User: The target is a bacterial FMN reductase.

Target sequence: MKVVCIGGTVTSGSATECALMLAGQAARQAGADVRHFGGDYLGVLPHYRGPGHEAGAGGELVEAVREADGIIIAAPGYHGTVSGLVKNALDYLEDLAGDARPYLDGRAVGLIATAYGDQATMSTMMTLRAITHALRGWPTPLGATVRTFQDLFDTQGACSDARVAAQLTMVGAQVVMGARSLAGAVA

Starting minibinder: MTEEEKREALIKLLKAAIKYFEKKGDKQSKAFAEWFKLILEYIEDGDYIEEFLDEYAEKVKYVVRNR

Folding the sequences together gives this model.
């Protein structure tokens, strides 16, 4: 079973990408093959211009999502909503419009919102859920809201807050559970 | 339908779908039942976006109809 992780910022080692990797690790421990599209990949992804404009651009992401049954999205909240970097990556899913499972249809979607304050994490999470529904995905019941007011992750990506780590782990586990349900990948 | 009517209808639908898939008892059906139990908690706790209650209902109906 395949899970795709999408998220990060232009900053190496960001809390957003560390949170994504922790949830992705939990999905891997639950038995998923995990592909990671982090800040380095997203940062060089051209602005999406619609199907057929930049042949090959974003192709690895689009093909990975086509084959995936679970998705984990981690985005910082900037200026009241999801960062432009992550939103641009999600716009590439328009390339799946003609598929038997268009966009995120038939896929479980785990969501992680990072921001300094409680209100910003909640507003970003609500936006991520709205985007997921618009893309026809199944959001997991738990969405992780992660406040970034201090160094939450060490240089190896370990989370110093046990409650945050448990929520991120649960997001990953719920994605695998939902992916198994929706895809029928377990024979 | 009002939000509360949509929510109540979805709750009833999820409970019926859970019973349906638990009775079928194969691996896929058990996985659907467990997944729908998690969604049911989400809807019952009020942690949902009102505009998407109908989409949840359509997805549940589609799964039951085609499994």
């Amino acid at each position: 079973m395949k899970v795709v992780c999408i998220g990060g910022t232009v900053t190496s080692g960001s809390a957003t990408e560390c949170a994504l990797m922790l949830a992705g690790q939990a999905a891997r421990q639950a038995g998923a093959d995990v592909r990671h599209f982090g800040g380095d990949y997203l940062g060089v992804l051209p602005h999406y211009r619609g199907p057929g404009h930049e042949a090959g651009a974003g192709g690895e992401l689009v093909e990975a999502v086509r084959e995936a049954d679970g998705i984990i999205i981690a985005a910082p909240g900037y200026h009241g909503t999801v960062s432009g970097l992550v939103k641009n990556a999600l716009d590439y899913l328009e390339d799946l419009a003609g598929d038997a499972r268009p966009y995120l249809d038939g896929r479980a979607v785990g969501l992680i919102a990072t921001a300094y304050g409680d209100q910003a994490t909640m507003s970003t999470m609500m936006t991520l859920r709205a985007i997921t529904h618009a893309l026809r995905g199944w959001p997991t019941p738990l969405g992780a809201t992660v406040r970034t007011f201090q160094d939450l992750f060490d240089t190896q990506g370990a989370c110093s807050d046990a409650r945050v780590a448990a929520q991120l782990t649960m997001v990953g586990a719920q994605v695998v559970m939902g992916a198994r349900s929706l895809a029928g990948a377990v024979a | 339908m009002t939000e509360e009517e949509k929510r109540e209808a979805l709750i009833k639908l999820l409970k019926a779908a859970i019973k349906y898939f638990e009775k079928k008892g194969d691996k896929q059906s058990k996985a659907f039942a467990e997944w729908f139990k998690l969604i049911l908690e989400y809807i019952e706790d009020g942690d949902y976006i009102e505009e998407f209650l109908d989409e949840y209902a359509e997805k549940v109906k589609y799964v039951v109809r085609n499994r």

All structures and binding effects here are computed, not measured.

Quick question: does W35V make the binder bind the target better?

Model: No, predicted binding is far worse. In the parent, the best design so far, W35 extends from the binder's second helix to lie against target W138, T140, P141, G178 and S181. The variant cannot be placed reliably on the target. Valine is probably too small to cover the surface that tryptophan's two rings span.

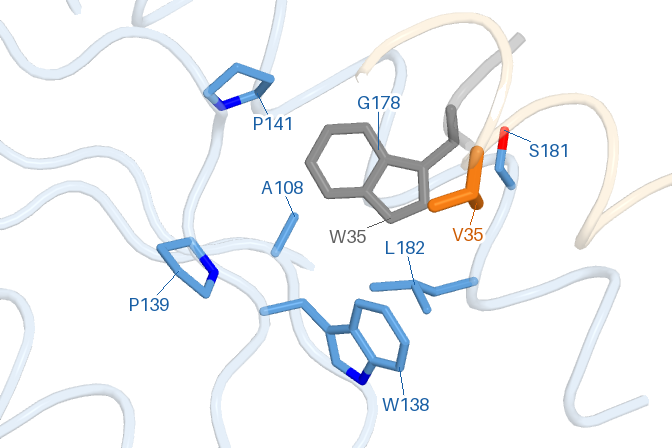
W35V, with the old side chain in gray, the new one in orange, and target residues including W138, P141 and S181 in blue. Each close-up shows one of several predicted models, with close polar atoms joined by dashes; the description keeps to bonds found in a majority of the models.

User: True or false: W35Q+Y42W would outperform the parent.

Model: False, it is predicted to underperform. Glutamine replaces the broad ring at 35 with a flexible polar chain, while tryptophan adds bulk where binder Y42 rests on target R129 and P141. No dependable bound structure emerges, and the two effects cannot be separated.

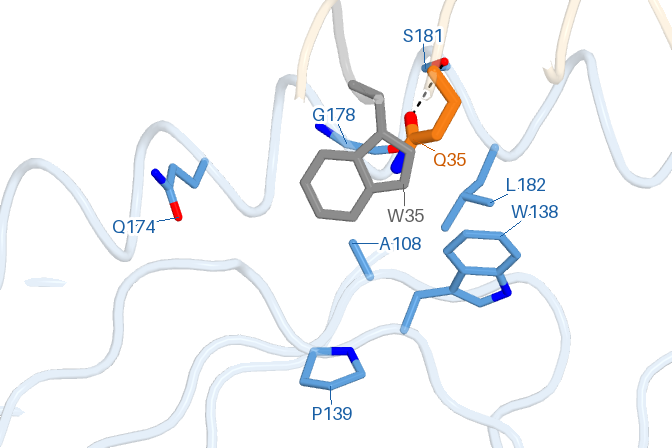
W35Q beside target W138, Q174, G178 and S181.

User: Choose one label for W35Q+F52Y: beneficial, detrimental, or neutral.

Model: Detrimental, by a large predicted margin. The binder again loses W35, and F52, which meets target A130 and H133 from the third helix, gains a hydroxyl. The new contacts are uncertain. Losing tryptophan is a plausible cause, given W35V, but the tyrosine may contribute.

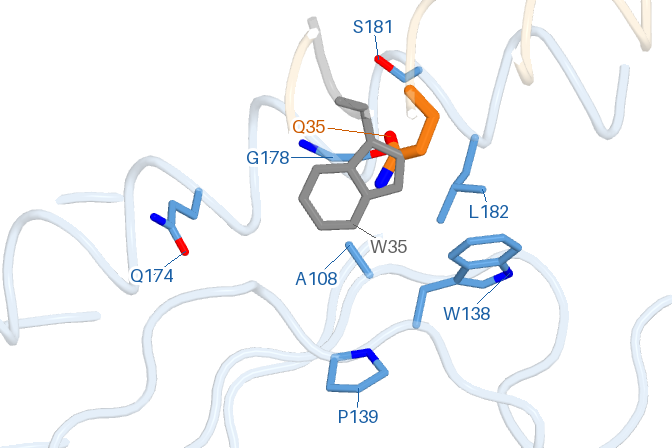
W35Q among target W138, P139, S181 and L182.

User: Does I39M+F52I improve binding?

Model: No, computed binding is weaker. In the parent, I39 touches target W138 and F52 touches target A130 and H133. Both replacements are hydrophobic but differently shaped, so greasiness alone seems insufficient. The variant's placement is too uncertain to say more.

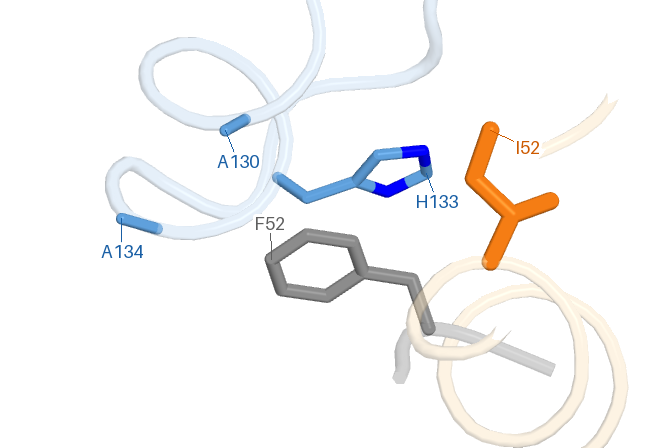
F52I near target A130, H133 and A134, with the variant overlaid on the parent's pose.

User: True or false: F32Y would bind better than the parent.

Model: Probably false: the prediction leans toward weaker binding. Binder F32, on the second helix, only grazes target S181 and L182. With the added hydroxyl there is no trustworthy bound model, and those light contacts do not explain the result.

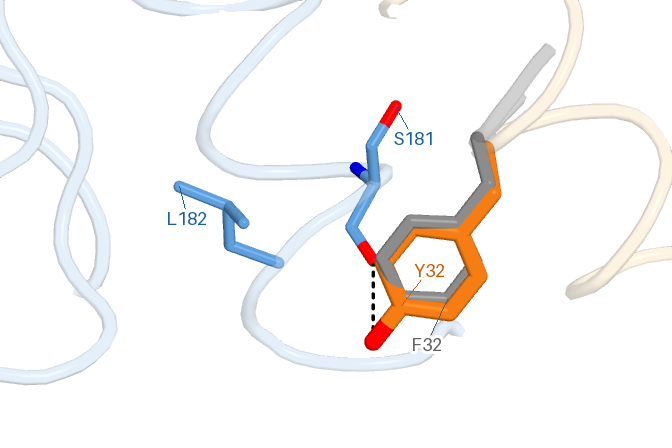
F32Y next to target S181 and L182.

User: Is F52V+E55R beneficial, detrimental, or neutral?

Model: Detrimental, as modelled. The parent's F52 and E55 both lean on target H133, with F52 also reaching A130. The swaps shrink one side chain and reverse the other's charge. Either could disturb this patch, but how the variant sits is unresolved.

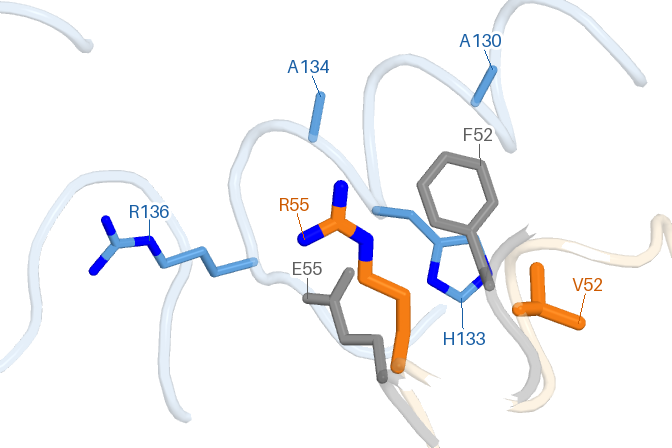
F52V+E55R superimposed on the parent's pose, by target A130, H133 and R136.

User: Does F52D make the binder bind better?

Model: Yes, predicted binding rises sharply. Where phenylalanine simply rests on target A130 and H133, aspartate forms a salt bridge with target R129 and a hydrogen bond to H133. Binder Y56 also gains a hydrogen bond to R129 and contact with target P139, and binder K59 settles against target R136. A short acidic side chain apparently suits the neighboring arginine and histidine better than a hydrophobic ring does. This variant becomes the parent.

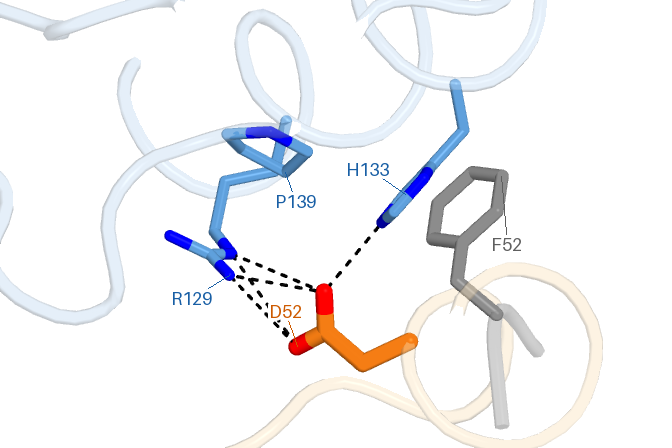
F52D with target R129, H133 and P139, the old binder overlaid on the new pose.

User: True or false: Q28F+I49M would outperform this parent.

Model: False, it is expected to fall short. Phenylalanine at binder position 28 touches target G184, just as glutamine does. In the binder's loop, I49 contacts target M126, R129 and A130, whereas methionine misses A130. Binder K59 also slips off target R136. The larger or longer side chains seem to add nothing to offset these losses.

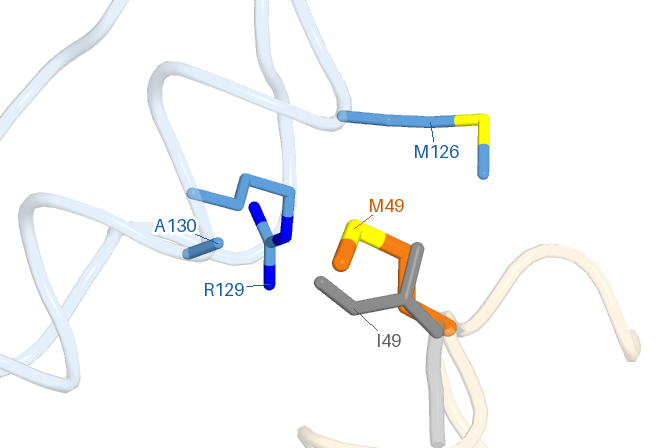
I49M against target M126, R129 and A130.

User: Choose one label for A31L+F32I: beneficial, detrimental, or neutral.

Model: Beneficial, according to the prediction. On the second helix, A31 reaches only target S181, while leucine extends to R180 as well. Isoleucine at 32 keeps target S181 but gives up L182, and binder Q28 gains a hydrogen bond to the backbone of R180. The pair may fit this target helix more snugly, though neither swap can take the credit alone. Both carry forward with F52D.

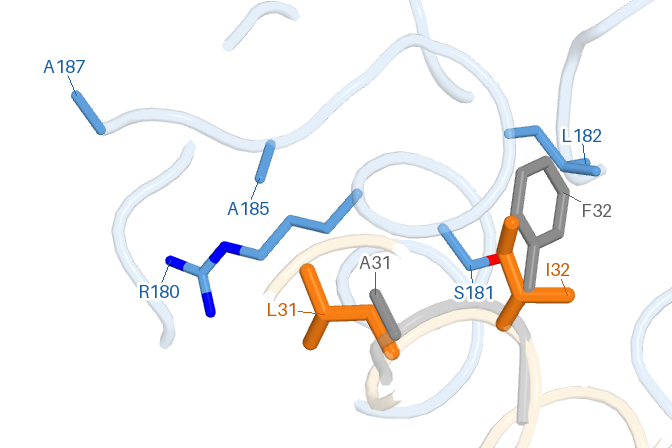
A31L+F32I alongside target R180, S181 and L182.

User: Quick question: does L38F strengthen binding?

Model: No, modelled binding drops. Binder L38, on the second helix, nestles among target P141, Q174 and M177, and phenylalanine retains only M177. Farther away, binder Y56 and K59 lose their packing against target H133 and R136, respectively. The rigid ring probably fits poorly enough to shift the binder.

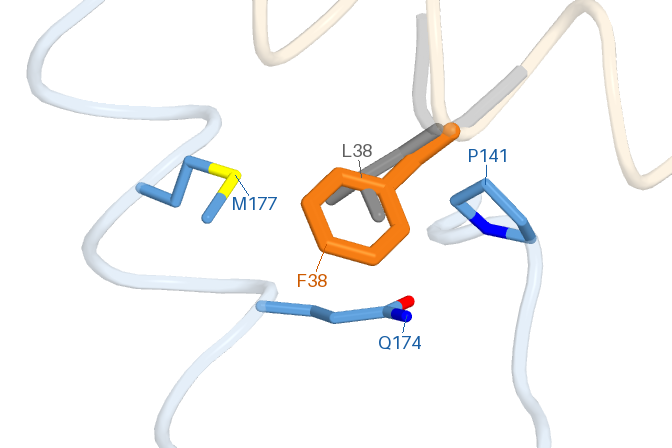
L38F facing target P141, Q174 and M177.

User: True or false: Y56M+R67I would beat the parent.

Model: False, it is predicted to do far worse. From the third helix, Y56 hydrogen-bonds to target R129 and the backbone of P139 while lying against H133, W138 and P139. Methionine, lacking both ring and hydroxyl, merely brushes them. At the binder's tail, isoleucine meets target A185, where R67 hardly engages the target. Losing the tyrosine is the likelier cause, although it is not tested alone.

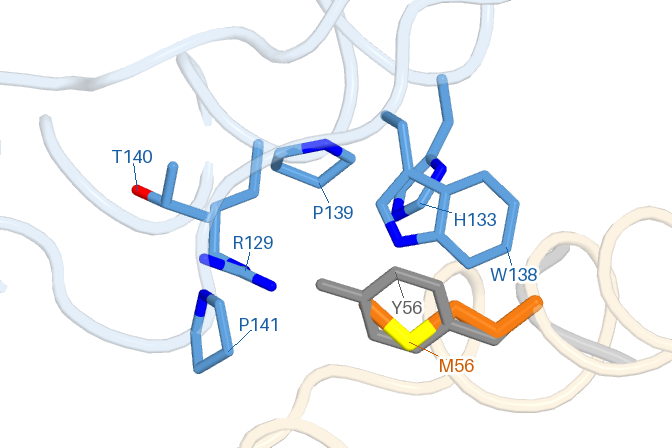
Y56M amid target R129, H133, W138 and P139.

User: Which label fits Q28Y+L31V: beneficial, detrimental, or neutral?

Model: Detrimental, with a steep predicted loss. The parent's Q28 hydrogen-bonds to the backbone of target R180 and S181, and its L31 covers the same residues. The variant has no reliable docked arrangement. Tyrosine may be unable to reproduce the amide's bonds, and valine has less reach than leucine and favors helices less.

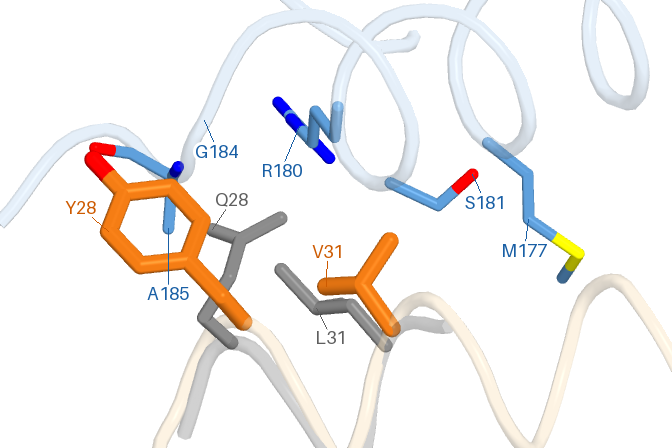
Q28Y+L31V placed on the parent's pose, near target R180, S181 and G184.

User: Does Q28L+Y42Q give better binding?

Model: No, computed binding is much weaker. Leucine's side chain cannot make Q28's hydrogen bonds and only skims target R180, S181 and G184. Farther along the second helix, glutamine keeps target P141 but loses Y42's hydrogen bond and packing with target R129. Binder Y56 and K59 shed contacts too. Loosening both ends of the helix may explain the size of the drop.

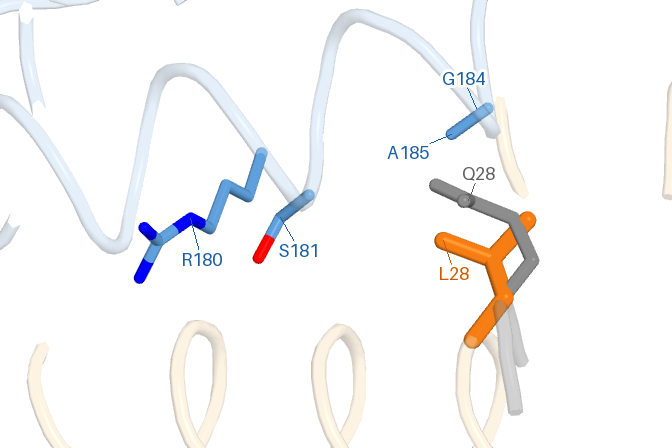
Q28L close to target R180, S181 and G184.

User: True or false: I32H+Y56E would outperform the parent.

Model: False, it underperforms in the prediction. Histidine keeps I32's contact with target S181, adds a hydrogen bond there and reaches A185. Glutamate still touches target H133 and W138, even hydrogen-bonding to W138, but lacks Y56's bonds to R129 and the P139 backbone. The new bonds apparently do not repay what is lost.

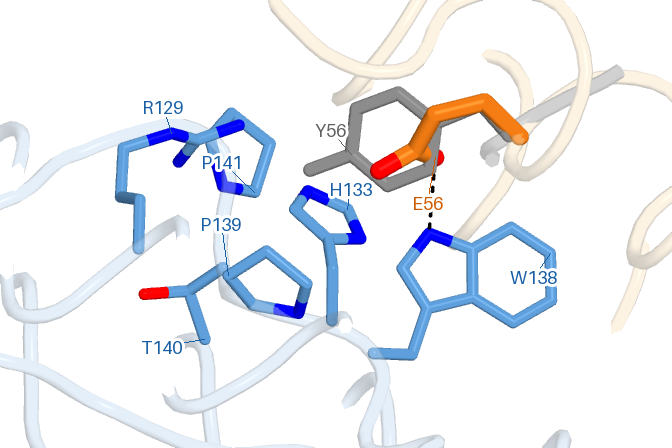
Y56E with target R129, H133, W138 and P139.

User: Choose one label for K59L: beneficial, detrimental, or neutral.

Model: Detrimental, and the predicted loss is large. Binder K59, on the third helix, lies along target R136 and W138, while leucine reaches only W138. Binder W35, F36 and I39 all lose W138 as well, with W35 and I39 finding other contacts. This suggests that the long, polar-tipped lysine helps seat the binder around that target loop.

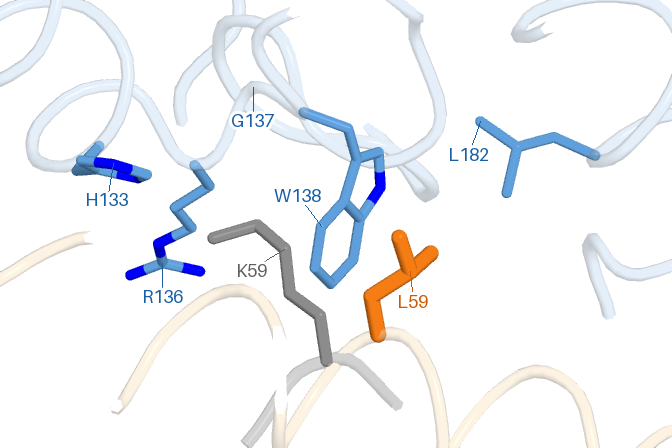
K59L beside target R136, G137 and W138.

User: Does E51K make the binder bind better?

Model: No, predicted binding stays about the same. Binder E51, on the third helix, is just within reach of target A130 and H133. Lysine sits more fully against both, but binder Y56 loses contact with H133. Charge seems to matter little at this position, and the parent keeps E51.

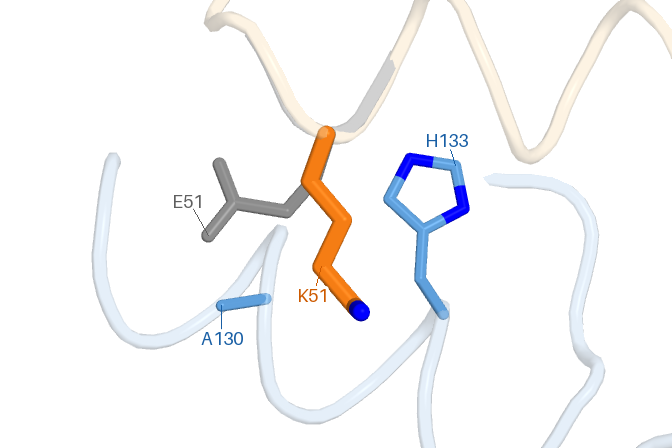
E51K near target A130 and H133.

User: True or false: E55G would bind better than the parent.

Model: True, it is predicted to outperform it. Binder E55 rests against target H133, and glycine all but gives up that contact. Binder K59 now hydrogen-bonds to H133 and the backbone of target G137, and binder W35 picks up target M177. Glycine usually costs helix stability, but removing the glutamate may free the lysine, one turn away, to engage the target. E55G is carried forward.

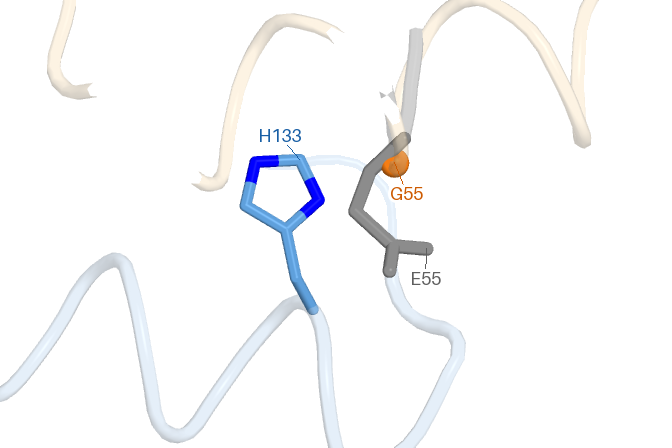
E55G opposite target H133.

User: Is K59L+Y62K beneficial, detrimental, or neutral?

Model: Detrimental, with far weaker binding expected. Leucine keeps target W138 but loses K59's hydrogen bonds and its contact with target R136 and G137. Binder Y62 scarcely meets target A185 and A187, whereas lysine there touches W138 and forms a salt bridge with target D105. Yet binder W35 and F36 come away from W138, as with K59L alone, so the new bridge does not appear to rescue that swap.

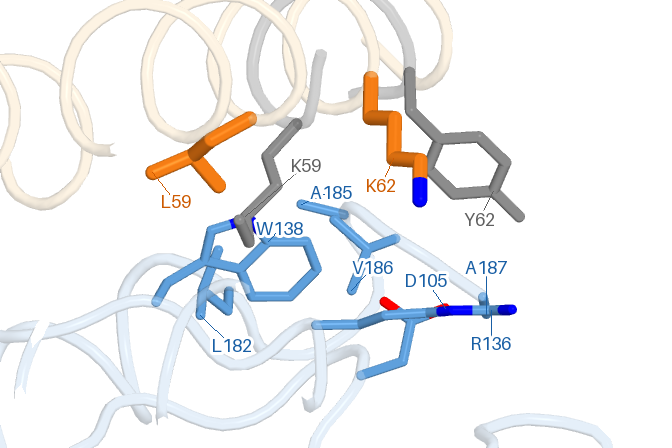
K59L+Y62K among target D105, R136, W138 and A185.

User: Which design is best overall, and what does this target want from a binder?

Model: The best is A31L+F32I+F52D+E55G, predicted to bind far better than the start, with a confidently modelled interface.

Its sequence: MTEEEKREALIKLLKAAIKYFEKKGDKQSKLIAEWFKLILEYIEDGDYIEEDLDGYAEKVKYVVRNR

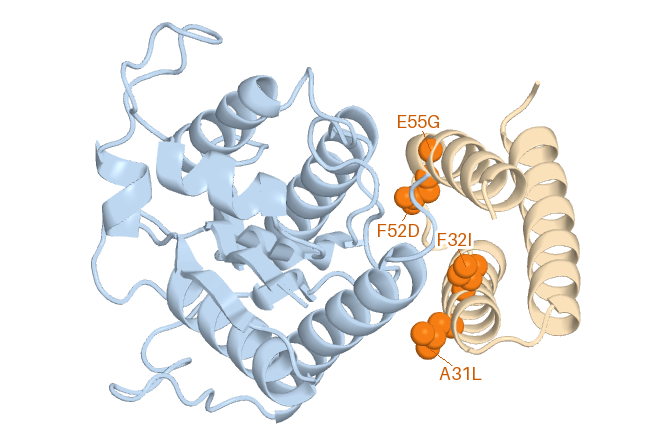
The whole final complex, with the target pale blue, the binder pale orange and side chains that differ from the start as orange spheres.

The predictions favor a hydrophobic center built on binder W35, whose broad ring spans the target's W138 to P141 loop and the helix carrying M177 and S181. Binder F36, I39, V60 and V63 gather around target W138, while leucine at 38 fits among target P141, Q174 and M177. Leucine at 31 and isoleucine at 32 are favored as a pair against target R180 and S181.

Around that center, they favor well-placed polar groups. Target R129 and H133 are best served by aspartate at binder position 52, with binder Y42 and Y56 supplying both ring contact and hydrogen bonds. Binder Q28 and K59 bond to the target's backbone, and glycine at 55 appears to leave K59 room to do so.

The single swaps argue against shrinking W35, enlarging L38, replacing K59 with leucine and probably putting tyrosine at 32. Replacing binder Q28, Y42 or Y56 also looks unfavorable, though that evidence comes only from paired swaps. In these predictions, a new contact at the edge does not make up for disrupting those around target R129, H133 and W138.